# Changing a minibinder against a Rho-binding antiterminator

The target is the Rho-binding antiterminator from an unclassified Glaciecola.

Target sequence: MITCKAHDYLEIACMYRLRVRLYMLNGDLIEGLALDTTRTVDNQEAILLERDHDPIKIALIGIESMESITHNSYFSKVDISRV

Starting binder sequence: MSRIEEALRNGDEDEFAEAYLEEFIRNGGELSREDQEAIVRYAAERSGKSPEEVKEQIDFRPEFLRDGDYENPDTRRRFKKYMKRFFEYITKNQ

All structures and binding outcomes here come from computation, and none has been measured.

## Variant 1: F64Q

Problem. The starting design is the first parent. What happens when F64Q puts a polar amide in place of an aromatic ring in binder helix 5?

Solution. The variant is expected to be a much weaker binder and is discarded. Binder Phe64 lies against target Asp8, Ile12, Met15 and Tyr74, and its backbone hydrogen-bonds to target Tyr16. With Gln64, the binder cannot be placed reliably. Glutamine is probably a poor cover for this largely nonpolar patch.

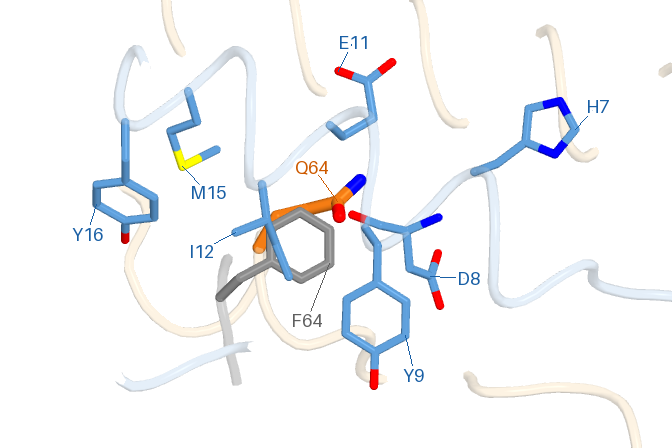
F64Q near target Asp8, Ile12, Met15 and Tyr16, with the old side chain in gray, the new one in orange and target residues in blue. Only one of the repeated predictions is pictured each time, with dashes for its possible hydrogen bonds; some don't hold up in repeat predictions, and the text doesn't count them.

## Variant 2: F64M

Problem. F64M gives the same binder position a flexible, nonpolar side chain. How does it compare with the parent?

Solution. It is predicted to impair binding severely, so Phe64 stays. No dependable complex emerges, although methionine should be chemically compatible with target Ile12 and Met15. Hydrophobicity alone seems insufficient here, and the flat, rigid shape of the ring may matter too.

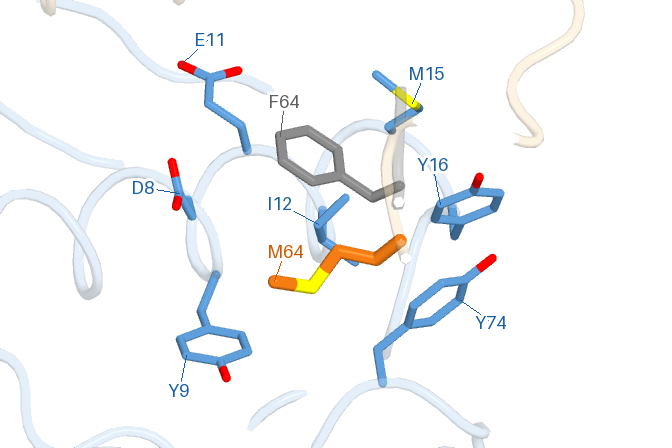
F64M beside target Ile12, Met15, Tyr16 and Tyr74.

## Variant 3: M83K

Problem. M83K introduces a positive charge into binder helix 6. What is the effect?

Solution. The change is expected to reduce affinity greatly and is dropped. Binder Met83 has no consistent contact with the target in this parent, yet lysine leaves the binding arrangement uncertain. The contacts do not explain this, though a charge could disturb the binder's own packing.

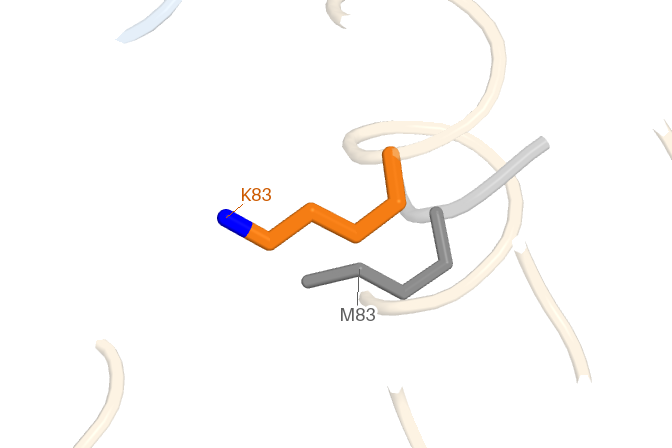
M83K, with no target residue near enough to be drawn.

## Variant 4: R78Y

Problem. How does the binder respond when R78Y exchanges a charged side chain in helix 6 for an aromatic one?

Solution. The modelled interface deteriorates sharply, and Arg78 is retained. In the parent, this arginine rests on target Cys14 and Met15, hydrogen-bonds to the backbone of target Leu35 and forms a salt bridge with target Asp36. The variant has no trustworthy placement. Tyrosine offers packing surface but no positive charge, which may be what this site misses.

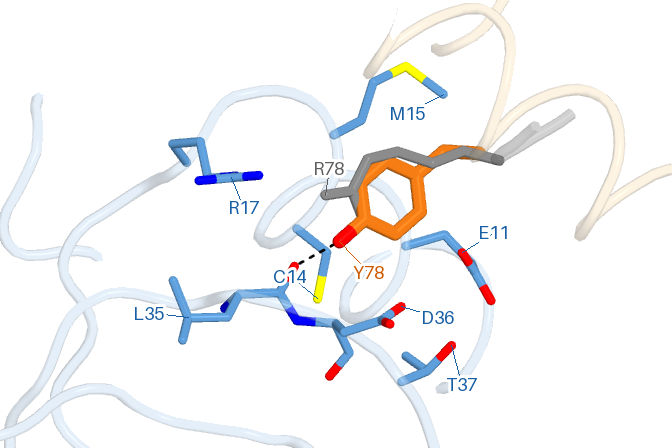
R78Y among target Cys14, Met15, Leu35 and Asp36.

## Variant 5: R85L

Problem. Farther along binder helix 6, R85L substitutes leucine, a good helix former. Does it help or hurt?

Solution. It is expected to hurt badly and is not kept. Binder Arg85 lies against target His7 and forms salt bridges with target Glu11 and Glu45. Leucine cannot pair with these carboxylates, a likely reason why the prediction settles on no clear complex.

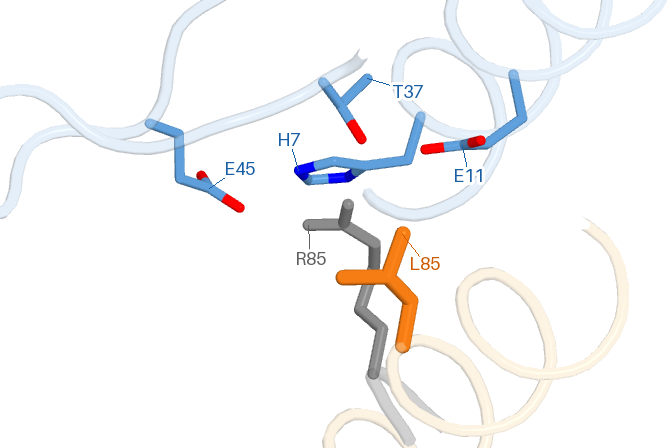
R85L with target His7, Glu11, Thr37 and Glu45.

## Variant 6: D74Y

Problem. D74Y replaces a small acidic residue in binder helix 6 with a large aromatic one. What follows?

Solution. The variant is expected to be a stronger binder and becomes the parent. Binder Asp74 only grazes target Arg17, whereas the new tyrosine packs against target Met15 and Arg17 and hydrogen-bonds to the backbone of target Cys14. A ring with a polar tip appears to suit a site offering both packing surface and an accessible backbone.

The binder also shifts. Its Arg78 gains a salt bridge to target Glu11 but loses its packing with target Cys14 and its hydrogen bond to target Leu35, while binder Arg77 gives up a salt bridge to target Asp36. The outcome may reflect this rearrangement as well.

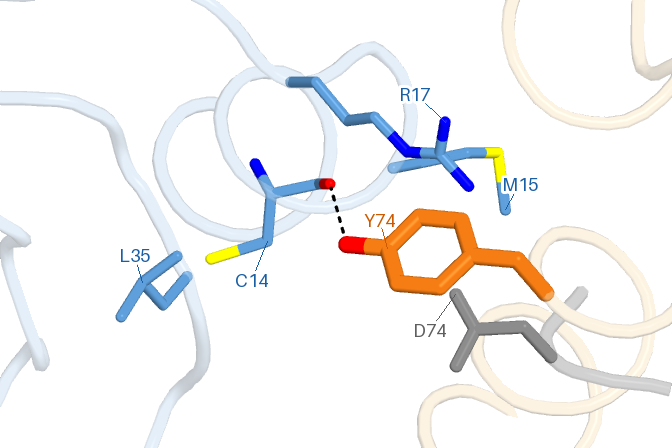
D74Y beside target Cys14, Met15, Arg17 and Leu35.

## Variant 7: Y74Q

Problem. In the new parent, Y74Q offers an amide in place of the phenol. How does it fare?

Solution. A large loss of affinity is predicted, so binder Tyr74 stays. Glutamine could in principle hydrogen-bond to the backbone of target Cys14, but no reliable complex is obtained. It may lack the reach for that bond and the broad face needed to cover target Met15 and Arg17.

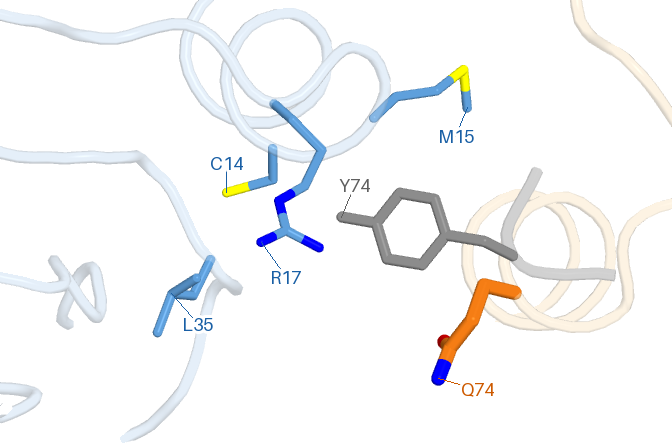
Y74Q near target Cys14, Met15 and Arg17.

## Variant 8: Y74A

Problem. What if Y74A places a small, helix-favoring residue at that binder position?

Solution. This is predicted to impair binding greatly and is set aside. Alanine has neither the ring that meets target Met15 and Arg17 nor a hydroxyl to offer target Cys14, and the binder's placement becomes uncertain. Losing these groups is probably only part of the reason, since the starting design forms a modelled complex with aspartate here.

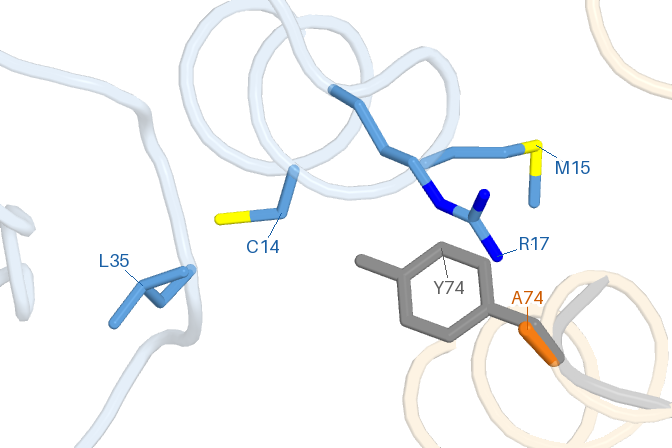
Y74A laid onto the parent's pose, with target Cys14, Met15 and Arg17.

## Variant 9: F64W

Problem. F64W enlarges the aromatic side chain in binder helix 5. What does the extra bulk do?

Solution. It is expected to enhance affinity, and the parent now carries D74Y+F64W. Just before this change, binder Phe64 touches target Asp8, Glu11, Ile12 and Tyr74. Trp64 trades Asp8 for target Met15 and keeps the rest, along with the backbone hydrogen bond to target Tyr16. Binder Thr75 also comes to rest on target Met15. The broader ring plausibly covers this patch more fully.

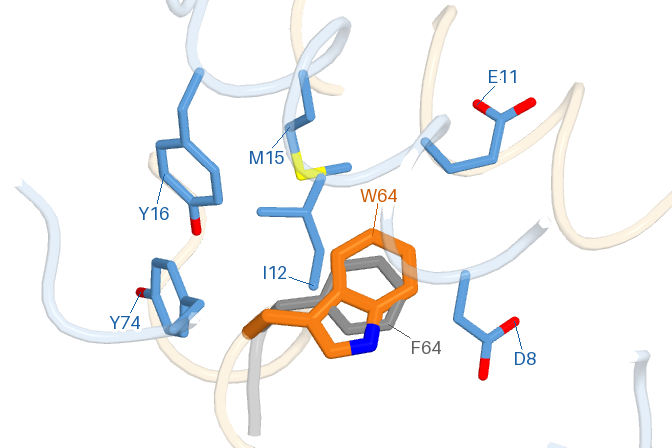
F64W among target Glu11, Ile12, Met15, Tyr16 and Tyr74.

## Variant 10: G11N

Problem. G11N adds a small polar side chain to a binder loop. How is binding affected?

Solution. Predicted binding is essentially unchanged, and the parent keeps Gly11. Neither glycine nor asparagine makes a lasting contact with the target, which fits a position with little role in the interface.

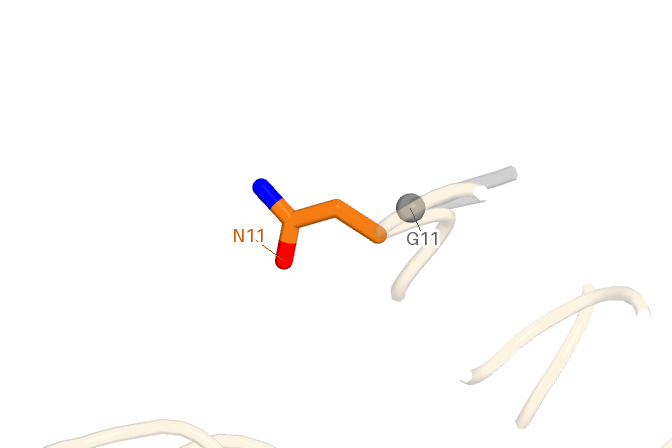
G11N, with no target residue close enough to show.

## Variant 11: W64L

Problem. W64L puts a branched aliphatic side chain into binder helix 5. How does it compare with tryptophan?

Solution. The variant is expected to be a far weaker binder, so Trp64 remains. The parent's ring spans target Glu11, Ile12, Met15 and Tyr74, while leucine yields no credible binding arrangement. Together with the glutamine and methionine results, this suggests that the site needs a broad aromatic face.

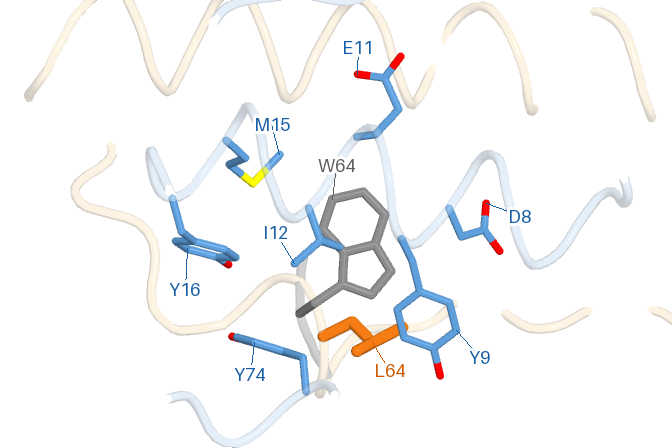
W64L beside target Glu11, Ile12, Met15 and Tyr74.

## Variant 12: P62R

Problem. P62R replaces a proline in the loop before binder helix 5 with arginine. What is the result?

Solution. The modelled interface deteriorates greatly, and the change is rejected. Neither residue engages the target steadily, but the binder moves. Its Trp64 leaves target Glu11 and Met15 and picks up target Tyr9 and Phe75. Binder Tyr74 also loses target Met15, while binder Phe60 gains target Asp8. Proline may shape the loop so that the aromatic residues sit around target Met15.

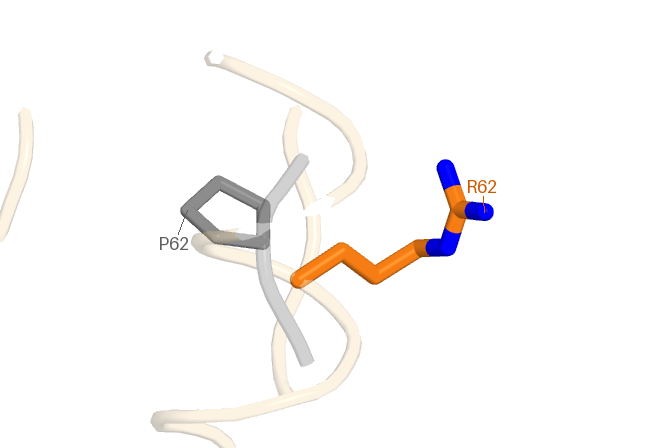
P62R, with no target residue within drawing range.

## Variant 13: R61Y

Problem. In the same binder loop, what comes of R61Y, which swaps a charge for a ring?

Solution. The change is expected to hurt, though less than P62R, and Arg61 stays. Neither arginine nor tyrosine holds a steady contact with the target here, so the contacts leave this result unexplained.

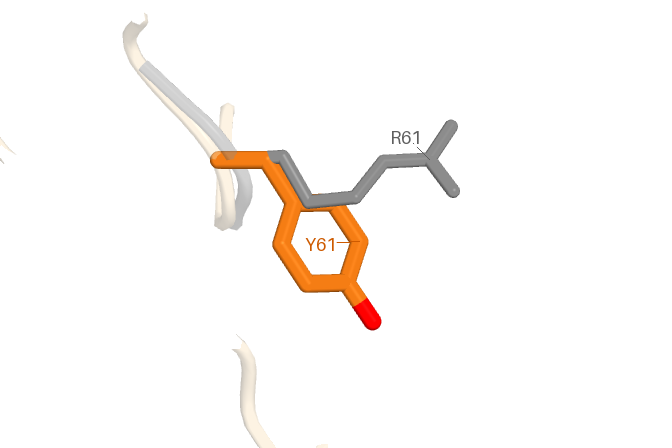
R61Y, with no target residue near enough to appear.

## Variant 14: R85L

Problem. How does R85L in binder helix 6 behave now that the parent carries D74Y+F64W?

Solution. Again it is predicted to impair binding severely and is dropped. In this parent, Arg85 contacts target His7 and pairs with target Glu45, and with leucine the complex is once more poorly defined. The new aromatic contacts elsewhere apparently cannot make up for losing this arginine.

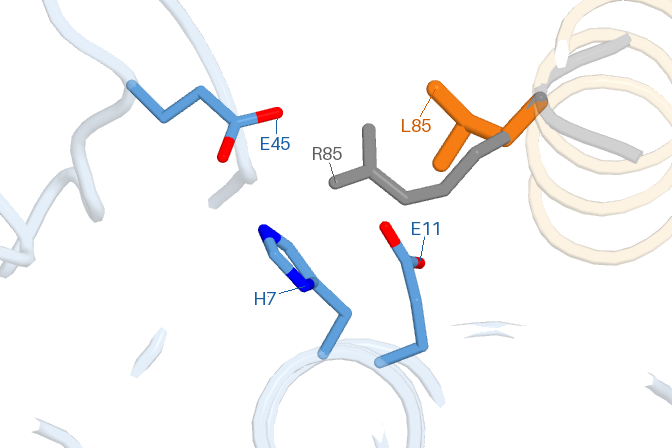
R85L laid onto the parent's pose, with target His7, Glu11 and Glu45.

## Variant 15: K81H

Problem. K81H exchanges a lysine in binder helix 6 for histidine. What does this do to affinity?

Solution. It is expected to reduce affinity sharply, so Lys81 is kept. The lysine forms a salt bridge with target Asp36 and a hydrogen bond to the backbone of target Thr37, whereas His81 finds no regular partner. The binder shifts, losing the backbone hydrogen bond from its Gly68 to target Tyr16 and the packing of its Arg85 against target His7. Histidine, shorter and mostly neutral, probably cannot anchor the helix in the same way.

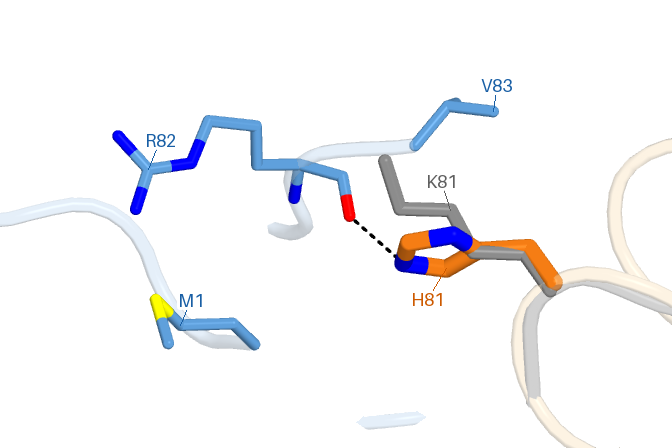
K81H with the old binder laid onto the new pose, near target Met1, Arg82 and Val83.

## Variant 16: G68L

Problem. G68L adds a nonpolar side chain to the loop between binder helices 5 and 6. Is the variant stronger or weaker?

Solution. It is expected to be a much weaker binder and is not carried forward. Binder Gly68 makes a backbone hydrogen bond to target Tyr16, while Leu68 instead presses against target Met15 and Tyr16. Binder Trp64 gains target Asp8 and binder Leu65 gains target Met15, but binder Tyr74 and Thr75 both lose that methionine. The added packing seems to displace more useful interactions.

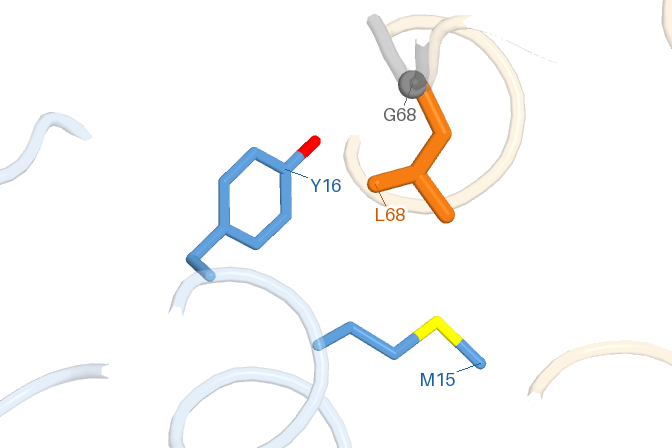
G68L next to target Met15 and Tyr16.

## Variant 17: Y82M

Problem. What happens when Y82M replaces a phenol in binder helix 6 with a flexible thioether?

Solution. The modelled interface becomes far worse, and Tyr82 stays. The tyrosine lies against target Met1, Asp8 and Glu11 and hydrogen-bonds to that aspartate. Methionine keeps only the Glu11 contact. Binder Trp64 gains packing with target Asp8, and binder Arg85 a salt bridge with target Glu11, but these apparently do not replace the ring and its hydroxyl.

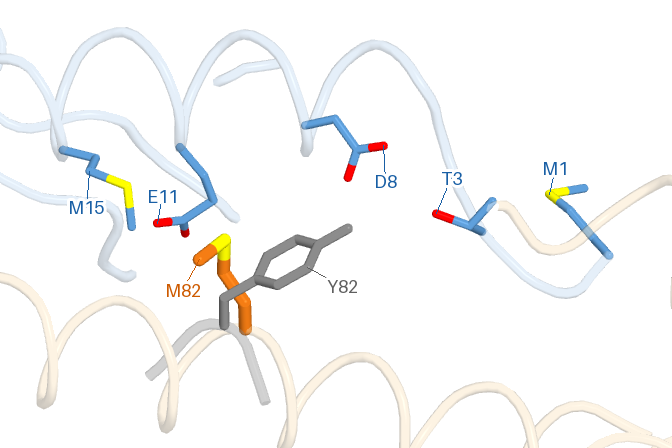
Y82M among target Met1, Asp8 and Glu11.

## Variant 18: R78N

Problem. R78N puts a short, neutral, polar residue into binder helix 6. How does it compare with the parent?

Solution. The change is expected to hurt greatly and is discarded. Binder Arg78 here forms salt bridges with target Glu11 and Asp36 while lying along target Cys14 and Met15. With asparagine, no convincing complex appears. Since tyrosine also fares badly, the position probably needs both length and positive charge.

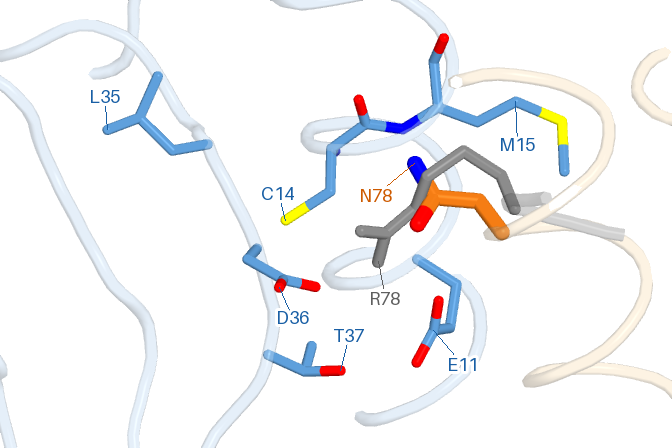
R78N with target Glu11, Cys14, Met15 and Asp36.

## The resulting design and what the target wants

The best design is D74Y+F64W, which is expected to be a much stronger binder than the starting design.

Final binder sequence: MSRIEEALRNGDEDEFAEAYLEEFIRNGGELSREDQEAIVRYAAERSGKSPEEVKEQIDFRPEWLRDGDYENPYTRRRFKKYMKRFFEYITKNQ

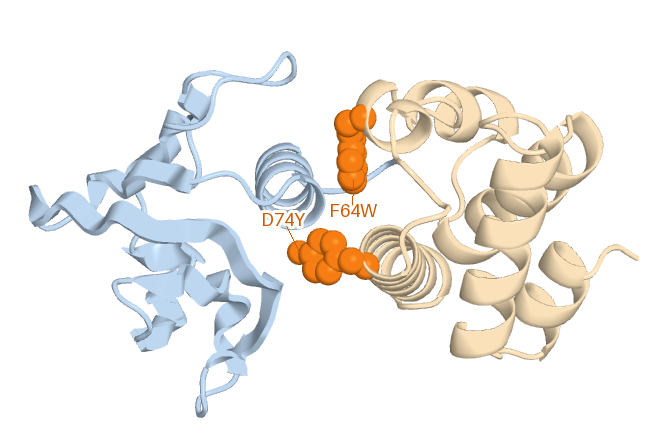
The whole final complex, with the target in pale blue, the binder in pale orange and the side chains changed by D74Y+F64W as orange spheres.

The predictions favor aromatic residues around target Met15. Tryptophan does best at binder position 64, where it also covers target Glu11, Ile12 and Tyr74. Tyrosine does best at binder position 74, reaching target Arg17 and the backbone of target Cys14. Binder Tyr82 similarly combines packing with a hydrogen bond, to target Asp8.

They also favor long, positive side chains along binder helix 6: Arg78 for target Glu11 and Asp36, Lys81 for target Asp36 and Thr37, and Arg85 for target Glu45 and His7. In the final model, binder Met83 and Phe86 add packing against target Met1, and binder Ile58 and Tyr89 against target Ile2, though no variant isolates the value of those contacts.

The predictions disfavor removing the rings at binder positions 64, 74 and 82, neutralizing the three basic residues, or placing lysine at position 83. In the binder's loops they favor keeping Arg61, Pro62 and Gly68, since a residue can matter without touching the target and a larger side chain can cost more than its new contacts return.